# Substitutions in a nanobody directed at the bacterial ATP synthase epsilon chain

The nanobody (VHH) covered a surface of the bacterial ATP synthase epsilon chain formed mainly by β-strands and their adjoining loops. Small and medium-sized nonpolar side chains lay there among threonines, a glutamine and several charged residues.

Target sequence: MAENQTKLHCVVVTPEKALVDQASDSLVIPLFDGEMGILPNRAALVSKLGFGCLRIRNGSTDSFFFIEGGTVQISKNIVTLLTPRATELAALDVTSAKALIESNLEGKTANERSKLKERARAIVRASSKLNRK

Starting nanobody sequence: QVQLVETGGGLVQPGGSLRLSCTASGFTVREYWMNWVRQAPGKGLEWLSSITGDGGITTYADSVKGRFTISRDNAKNTLYLQMNSLQPDDTAVYFCARLDVRPGEGVKWYWGQGTQVTVSS

Co-folded model of the target and the binder:
């Protein structure tokens, strides 16, 4: 299938369904160790995803998804995120995330508290992207 | 036709080990993004591990990292999952899966029938 010149194709997949399948000019992906910008024709990559925001830019339109870990593969302008969960950014419950950050999380181990707060902080950080241009 | 057949499941005691095999036909395992996925009773699907086609790059879910190892034998067209230090929570049906991505036409998963692993004393 012929692609538009300089286009990526972004696919977000769980084992149960495909959540996203769309063309894009550029992406920002949330790797485990930071955000990474993706333009067409970059070298192949396989890496781990962290908690964070996927930005899909196509023309004048940006789409944002909160990604909850997984694996990314980039090959021949196809960027595939295999993730346990992805949520449109506007549907995130930021208020609950802020409350969770302030909670002492009674009954949780230190490791469980750390993971829950890491996710919650990532949600709050990601939500600020809806308020920027 | 694409077929995947898992073998090697069974009953094992906590702390034990098993090696699962997945024999592929209709395609060359080396060329595809291959995965292990499991489904515990009453639960959804849980991705465990991947090995990419070219380069053979492996990744693991945090729940199994350090205990499970994905590998392949290209001469036998077979994917493996070595499972060590098994715990009761590892009880599930284990599936071998090939992930195909076709932009604009959606995603296709090819699944085997699964093999049961039961960890119980």
């Amino acid at each position: 299938m012929a692609e538009n010149q300089t286009k990526l194709h972004c696919v977000v997949v769980t084992p149960e369904k495909a959540l996203v399948d769309q063309a894009s000019d550029s992406l920002v992906i949330p790797l485990f160790d930071g955000e990474m910008g993706i333009l067409p024709n970059r070298a192949a990559l396989v890496s781990k995803l962290g908690f964070g925001c996927l930005r899909i830019r196509n023309g004048s339109t940006d789409s944002f998804f909160f990604i909850e870990g997984g694996t990314v593969q980039i090959s021949k302008n196809i960027v595939t995120l295999l993730t346990p969960r992805a949520t449109e950014l506007a549907a995130l419950d930021v208020t609950s995330a802020k409350a969770l950050i302030e909670s002492n999380l009674e009954g949780k181990t230190a490791n469980e508290r750390s993971k829950l707060k890491e996710r919650a902080r990532a949600i709050v950080r990601a939500s600020s992207k809806l308020n920027r241009k | 036709q694409v077929q995947l057949v898992e073998t090697g499941g069974g009953l094992v005691q906590p702390g034990g080990s098993l090696r699962l095999s997945c024999t592929a036909s209709g395609f060359t395992v080396r060329e595809y993004w291959m995965n292990w996925v499991r489904q515990a009773p009453g639960k959804g699907l849980e991705w465990l591990s991947s090995i990419t086609g070219d380069g053979g790059i492996t990744t693991y879910a945090d729940s199994v990292k350090g205990r499970f190892t994905i590998s392949r034998d290209n001469a036998k067209n077979t994917l493996y999952l070595q499972m060590n230090s098994l715990q009761p929570d590892d009880t599930a049906v284990y599936f071998c899966a090939r992930l195909d991505v076709r932009p604009g036409e959606g995603v296709k998963w090819y699944w085997g029938q699964g093999t049961q692993v039961t960890v119980s004393s």

Residues are numbered sequentially along each chain, not by an antibody scheme. All structures and effects on binding were computed rather than measured. Each design was made from, and compared with, the best so far (the reference), initially the starting nanobody.

Design 1. V101L/P103Y ranked far worse than the reference. In the binder's CDR3, V101 had rested on target V11 and T80, and P103 on target H9 and I78. The variant could not be placed reliably on the target. Crowding by the larger side chains or loss of proline's rigidity may have contributed.

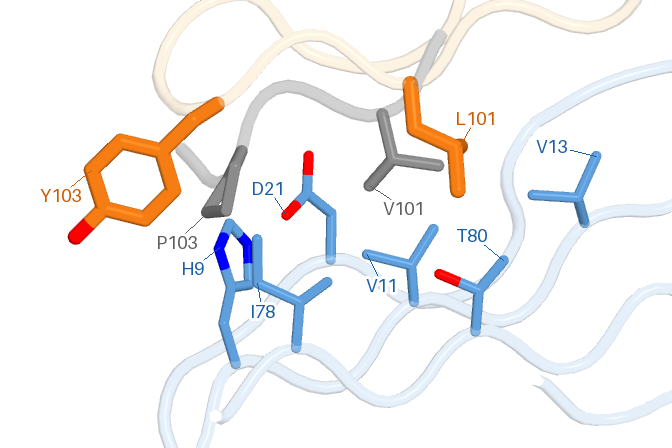
V101L/P103Y is shown with target H9, V11, I78 and T80, with old side chains in gray, new ones in orange and target residues in blue. The close-ups each come from a single predicted structure, whose polar contacts are dashed; the text follows the consensus of the predictions, so the two can differ.

Design 2. I57F ranked better and became the reference. In CDR2, isoleucine had contacted target V46, whereas phenylalanine reached both V46 and S47, suggesting that the broad ring covered this strand more fully. Elsewhere, binder L99 gained contact with target V13, while binder D62 lost its salt bridge to target K115 and binder G104 its backbone hydrogen bond to target D21.

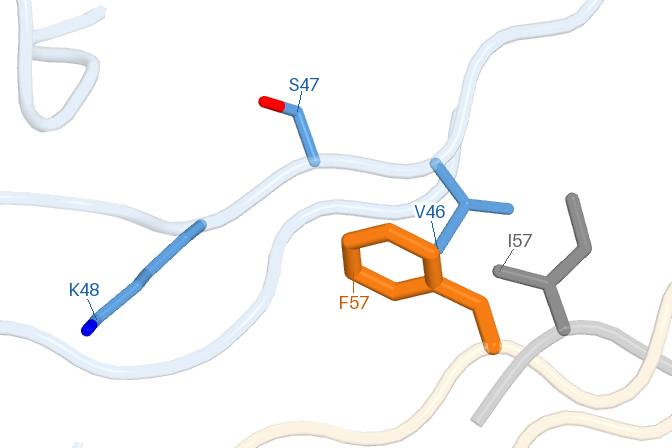
I57F is shown with target V46, S47 and K48.

Design 3. With W33Y/V101Y, the ranking was much worse. Binder W33, in CDR1, had spanned target T71, Q73, T80 and L82, and binder V101 had also met T80. No dependable complex was predicted. Tyrosine may have been too small to replace the tryptophan, too large to replace the valine, or both.

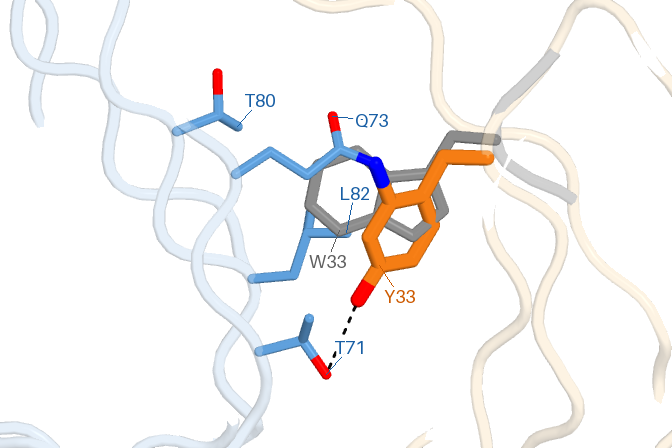
W33Y is shown with target T71, Q73, T80 and L82.

Design 4. The single substitution V107F ranked worse. The new CDR3 ring kept valine's contacts with target V13 and A18 and added K17, but binder L99 lost its packing against target V13. The extra bulk may have cost more in neighbouring fit than it gained in reach.

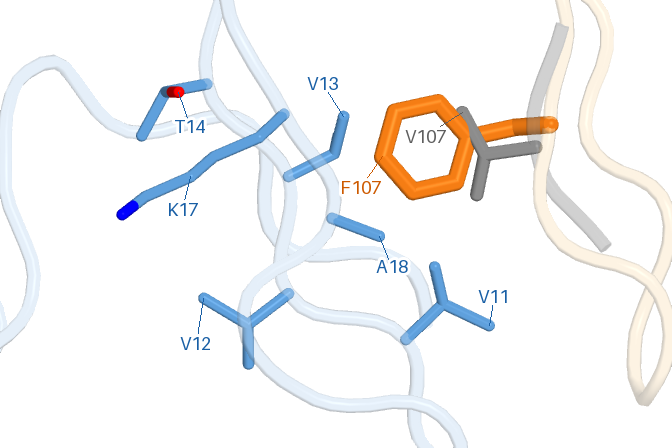
V107F is shown with target V13, K17 and A18.

Design 5. S50R ranked far worse. This CDR2 serine had only grazed target T71 and L82, and the variant had no reliable binding orientation. A long, charged arginine probably could not be accommodated against this uncharged patch.

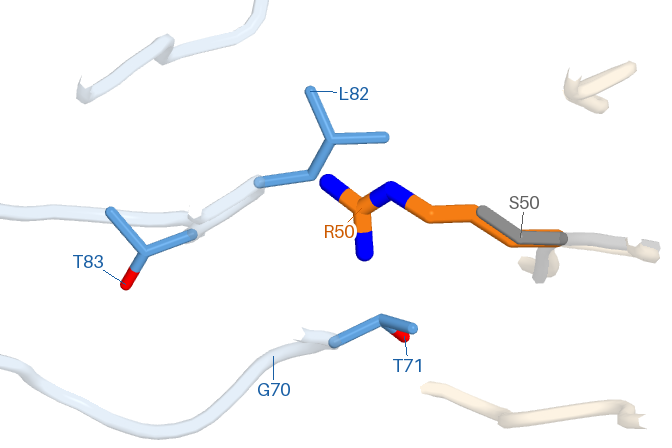
S50R is shown with target G70, T71, L82 and T83.

Design 6. L99W/P103G also ranked far worse. In the binder's CDR3, L99 had lain against target V13 and L82, and P103 against target I78. No trustworthy model emerged, so overfilling by tryptophan and loosening of the loop by glycine both remained possible causes.

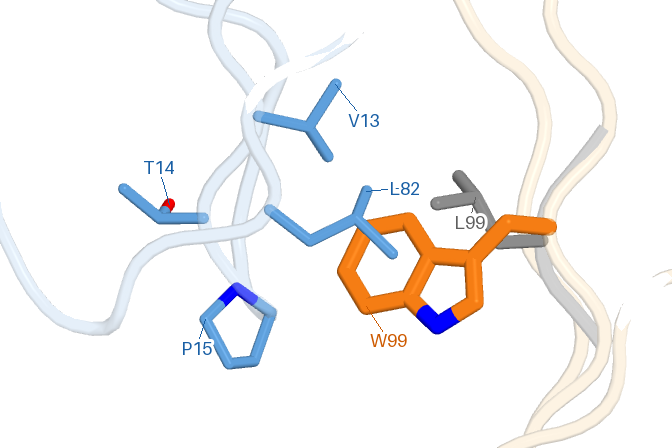
L99W is shown with target V13, P15 and L82.

Design 7. Combining W33Y/T59L gave a much worse ranking. Leucine lacks the hydroxyl of binder T59, a CDR2 residue that had hydrogen-bonded to target T71, and tyrosine offers less surface than binder W33 had laid across target T71, Q73, T80 and L82. Either loss could have mattered, but the variant's placement was too uncertain to tell.

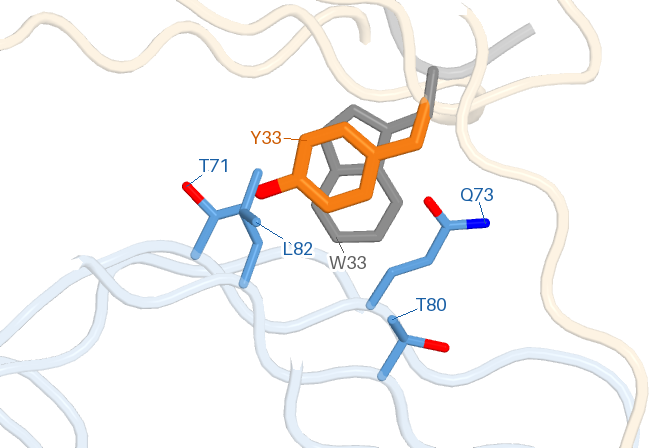
W33Y is shown with target T71, Q73, T80 and L82.

Design 8. F57V/L99F ranked far worse. Binder V57 kept target V46 but no longer reached S47, while binder F99 met target T80 instead of V13 and L82. Framework L45 lost a backbone hydrogen bond to target E16. The return of the salt bridge from binder D62 to target K115 apparently did not offset these changes.

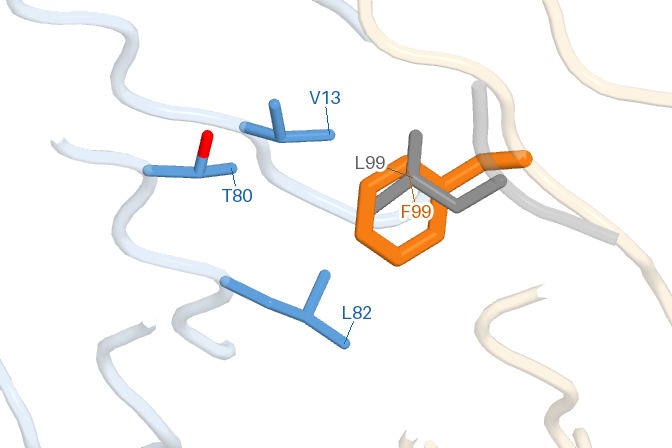
L99F is shown with target V13, T80 and L82.

Design 9. The L99V/G106N variant ranked much worse. The shorter binder V99 left target L82 and only brushed V13, and N106 in CDR3 lost glycine's slight contact with target D21. Framework W47 also came away from target L82. Reduced nonpolar packing plausibly outweighed a new hydrogen bond from binder S50 to target T71.

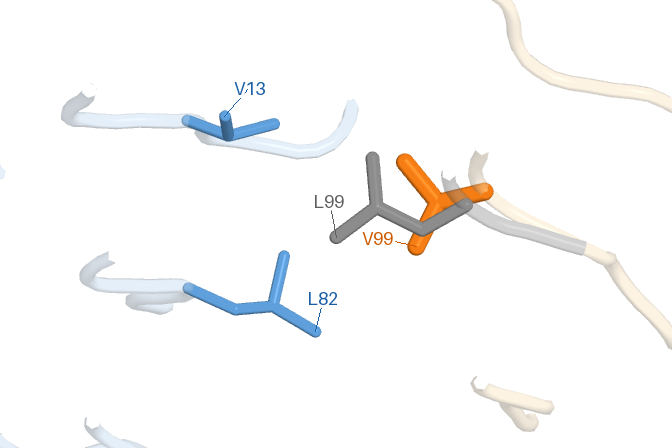
L99V is shown with target V13 and L82.

Design 10. N35I/T59Y ranked worse. In CDR1, I35 packed against target L82, which asparagine had hardly reached. Binder Y59 met target G70 but gave up the packing and hydrogen bond at T71. Although binder W47 and F57 gained contacts, hydrogen bonds from binder L45 to target E16 and binder W109 to target T14 disappeared, suggesting an unfavorable trade of polar bonds for packing.

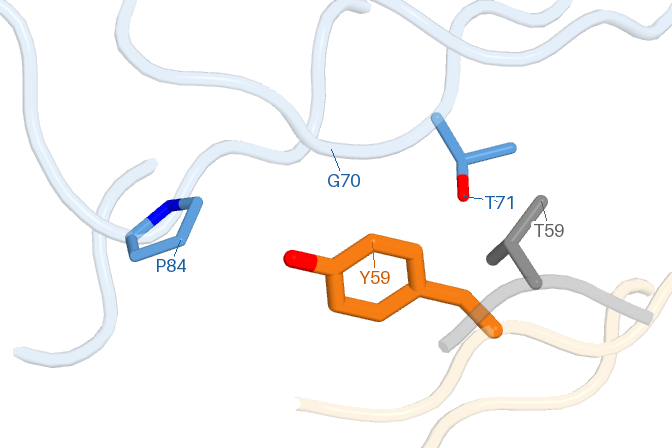
T59Y is shown with target G70, T71 and P84.

Design 11. A far worse ranking followed T52S/L99V. In CDR2, serine preserved threonine's contact with target V46, whereas binder V99 again lost target L82 and scarcely reached V13. Shortening the leucine was the likelier cause, although it was not tested alone.

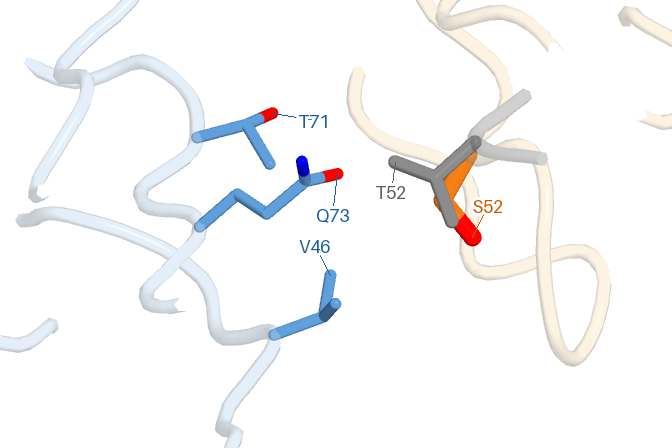
T52S is shown with target V46, T71 and Q73.

Design 12. D54K/G55D ranked better, and both substitutions joined I57F in the reference. Neither CDR2 position had made steady contact with the target; afterwards, K54 still made none and D55 only skimmed target V46. Binder D62 regained its salt bridge to target K115. The local contacts did not explain the gain, which may have reflected altered loop shape or charge distribution.

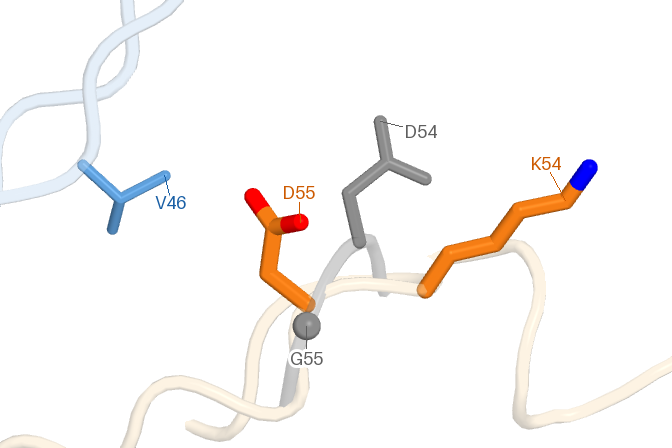
D54K/G55D is shown with target V46.

Design 13. Against the new reference, T59I/V101I ranked far worse. Binder I59 still lay on target T71 but lost the hydrogen bond, while binder I101 kept valine's partners, target V11 and T80. Framework V37 left target P15, and framework L45 lost its bond to target E16, although binder G104 regained its bond to target D21. Small increases in bulk may have shifted the wider interface.

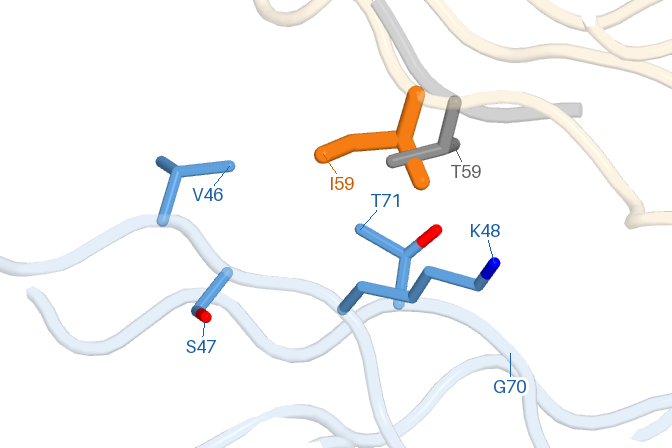
T59I is shown with target K48, G70 and T71.

Design 14. N35D/L99I ranked much worse. Unlike leucine, the β-branched binder I99 made no steady target contact. Binder D35 kept a marginal contact with target L82, placing a charge near a nonpolar side chain, which may also have been costly. Framework V37, L45 and W47 all lost interactions, despite gains at binder G104 and W109.

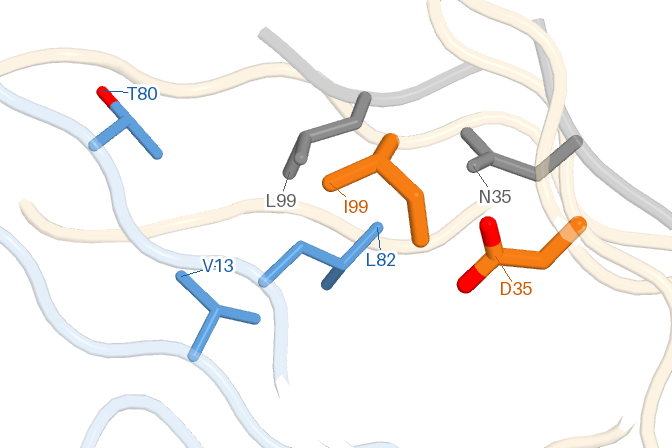
N35D/L99I is shown with target V13, T80 and L82.

Design 15. For T59Y/R102I, the ranking was far worse. No reliable complex was obtained. Binder T59 had hydrogen-bonded to target T71, whereas R102 in CDR3 had no steady partner. These contacts did not explain why the decline exceeded that of design 10.

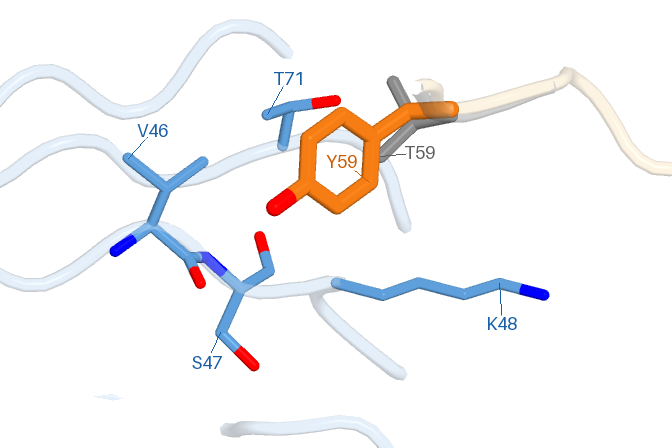
T59Y is shown with target V46, S47, K48 and T71, with the variant laid onto the earlier design's pose.

Design 16. T52I/P103W ranked better and was carried forward as the reference. Binder I52 retained contact with target V46, now through a wholly nonpolar side chain. Where proline had met only target I78, binder W103 covered target L8, H9 and I78. Binder W47, T59 and V101 also gained contacts, while W109 lost its hydrogen bond to target T14. Broader packing probably helped, but neither substitution could be credited separately.

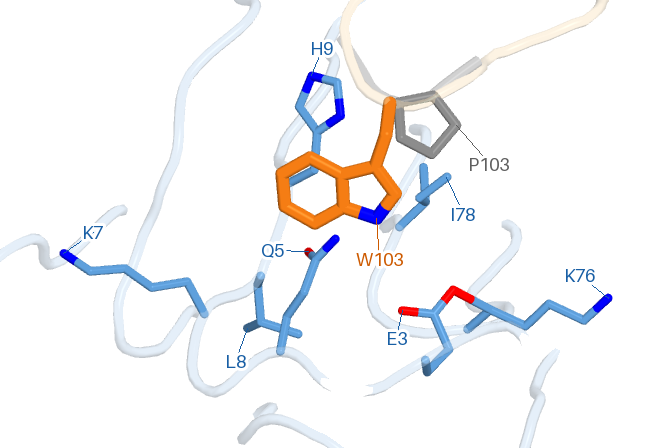
P103W is shown with target K7, L8, H9 and I78.

Design 17. T59I/R102S ranked worse. Binder I59 maintained packing against target K48 and T71 without the hydrogen bond, and binder S102, like arginine, only brushed target H9 and I78. Binder W103 and V107 gained contacts as W47 and F57 lost some. The missing hydroxyl at position 59 was again a plausible cause.

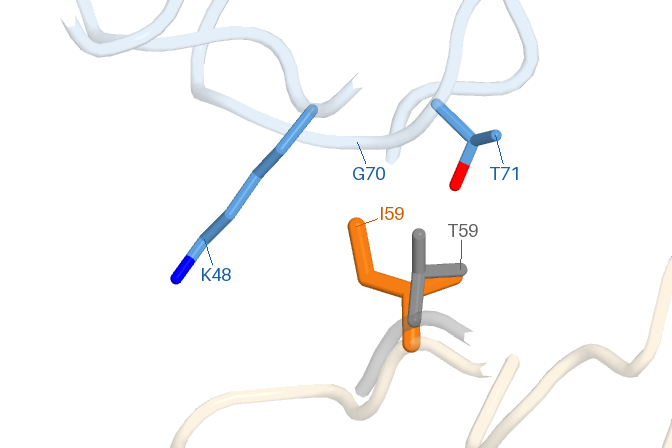
T59I is shown with target K48, G70 and T71.

Design 18. With L99S/R102N, the design ranked far worse. Binder L99 had packed against target L82, while binder R102 had made only glancing contact with target H9 and I78. The variant could not be positioned with confidence, possibly because a small polar serine left leucine's nonpolar site unfilled.

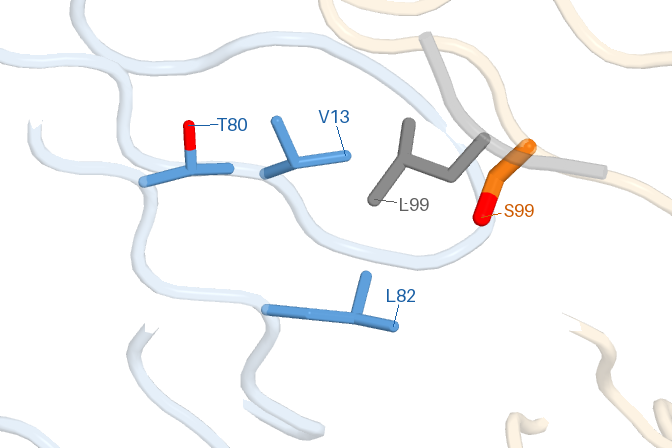
L99S is shown with target V13, T80 and L82.

Design 16, carrying T52I/D54K/G55D/I57F/P103W, was the best overall. It ranked far better than the starting nanobody, and its interface was predicted with confidence.

Final nanobody sequence: QVQLVETGGGLVQPGGSLRLSCTASGFTVREYWMNWVRQAPGKGLEWLSSIIGKDGFTTYADSVKGRFTISRDNAKNTLYLQMNSLQPDDTAVYFCARLDVRWGEGVKWYWGQGTQVTVSS

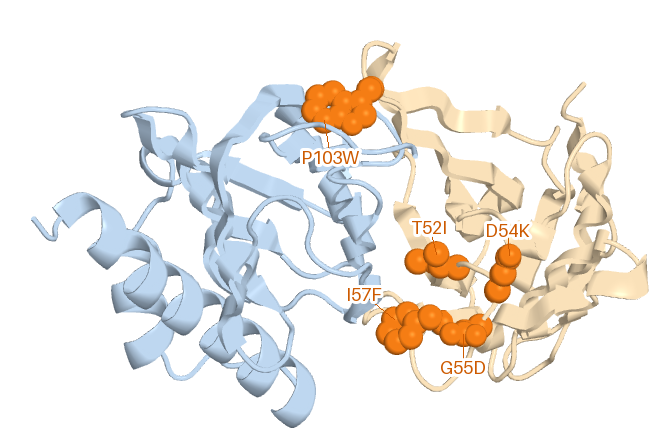
The whole final complex is shown with the target in pale blue, the binder in pale orange and the side chains that differ from the start as orange spheres.

The predictions favored a binder with closely fitted, mostly nonpolar side chains over the target's strands: W33 across target T71, Q73, T80 and L82; L99 on target L82; V101 on target V11, I78 and T80; and V107 on target V13 and A18. Binder V37, L45, W47, W109 and W111 gathered around target P15. Polar links came from binder T59 to target T71, the binder L45 backbone to target E16, and binder D62 to target K115. Larger aromatic rings were favored at binder position 57, along target V46 to K48, and, as tryptophan paired with I52, at position 103 over target L8, H9 and I78. The binder pair K54/D55 was favored despite little direct contact.

The predictions disfavored arginine at binder position 50 and phenylalanine at 107. Every design that replaced binder W33, T59, L99 or V101 also ranked worse, although always with a second substitution present. Those results favored keeping a broad indole at 33, a small hydrogen-bonding threonine at 59, leucine's particular shape at 99 and a compact valine at 101.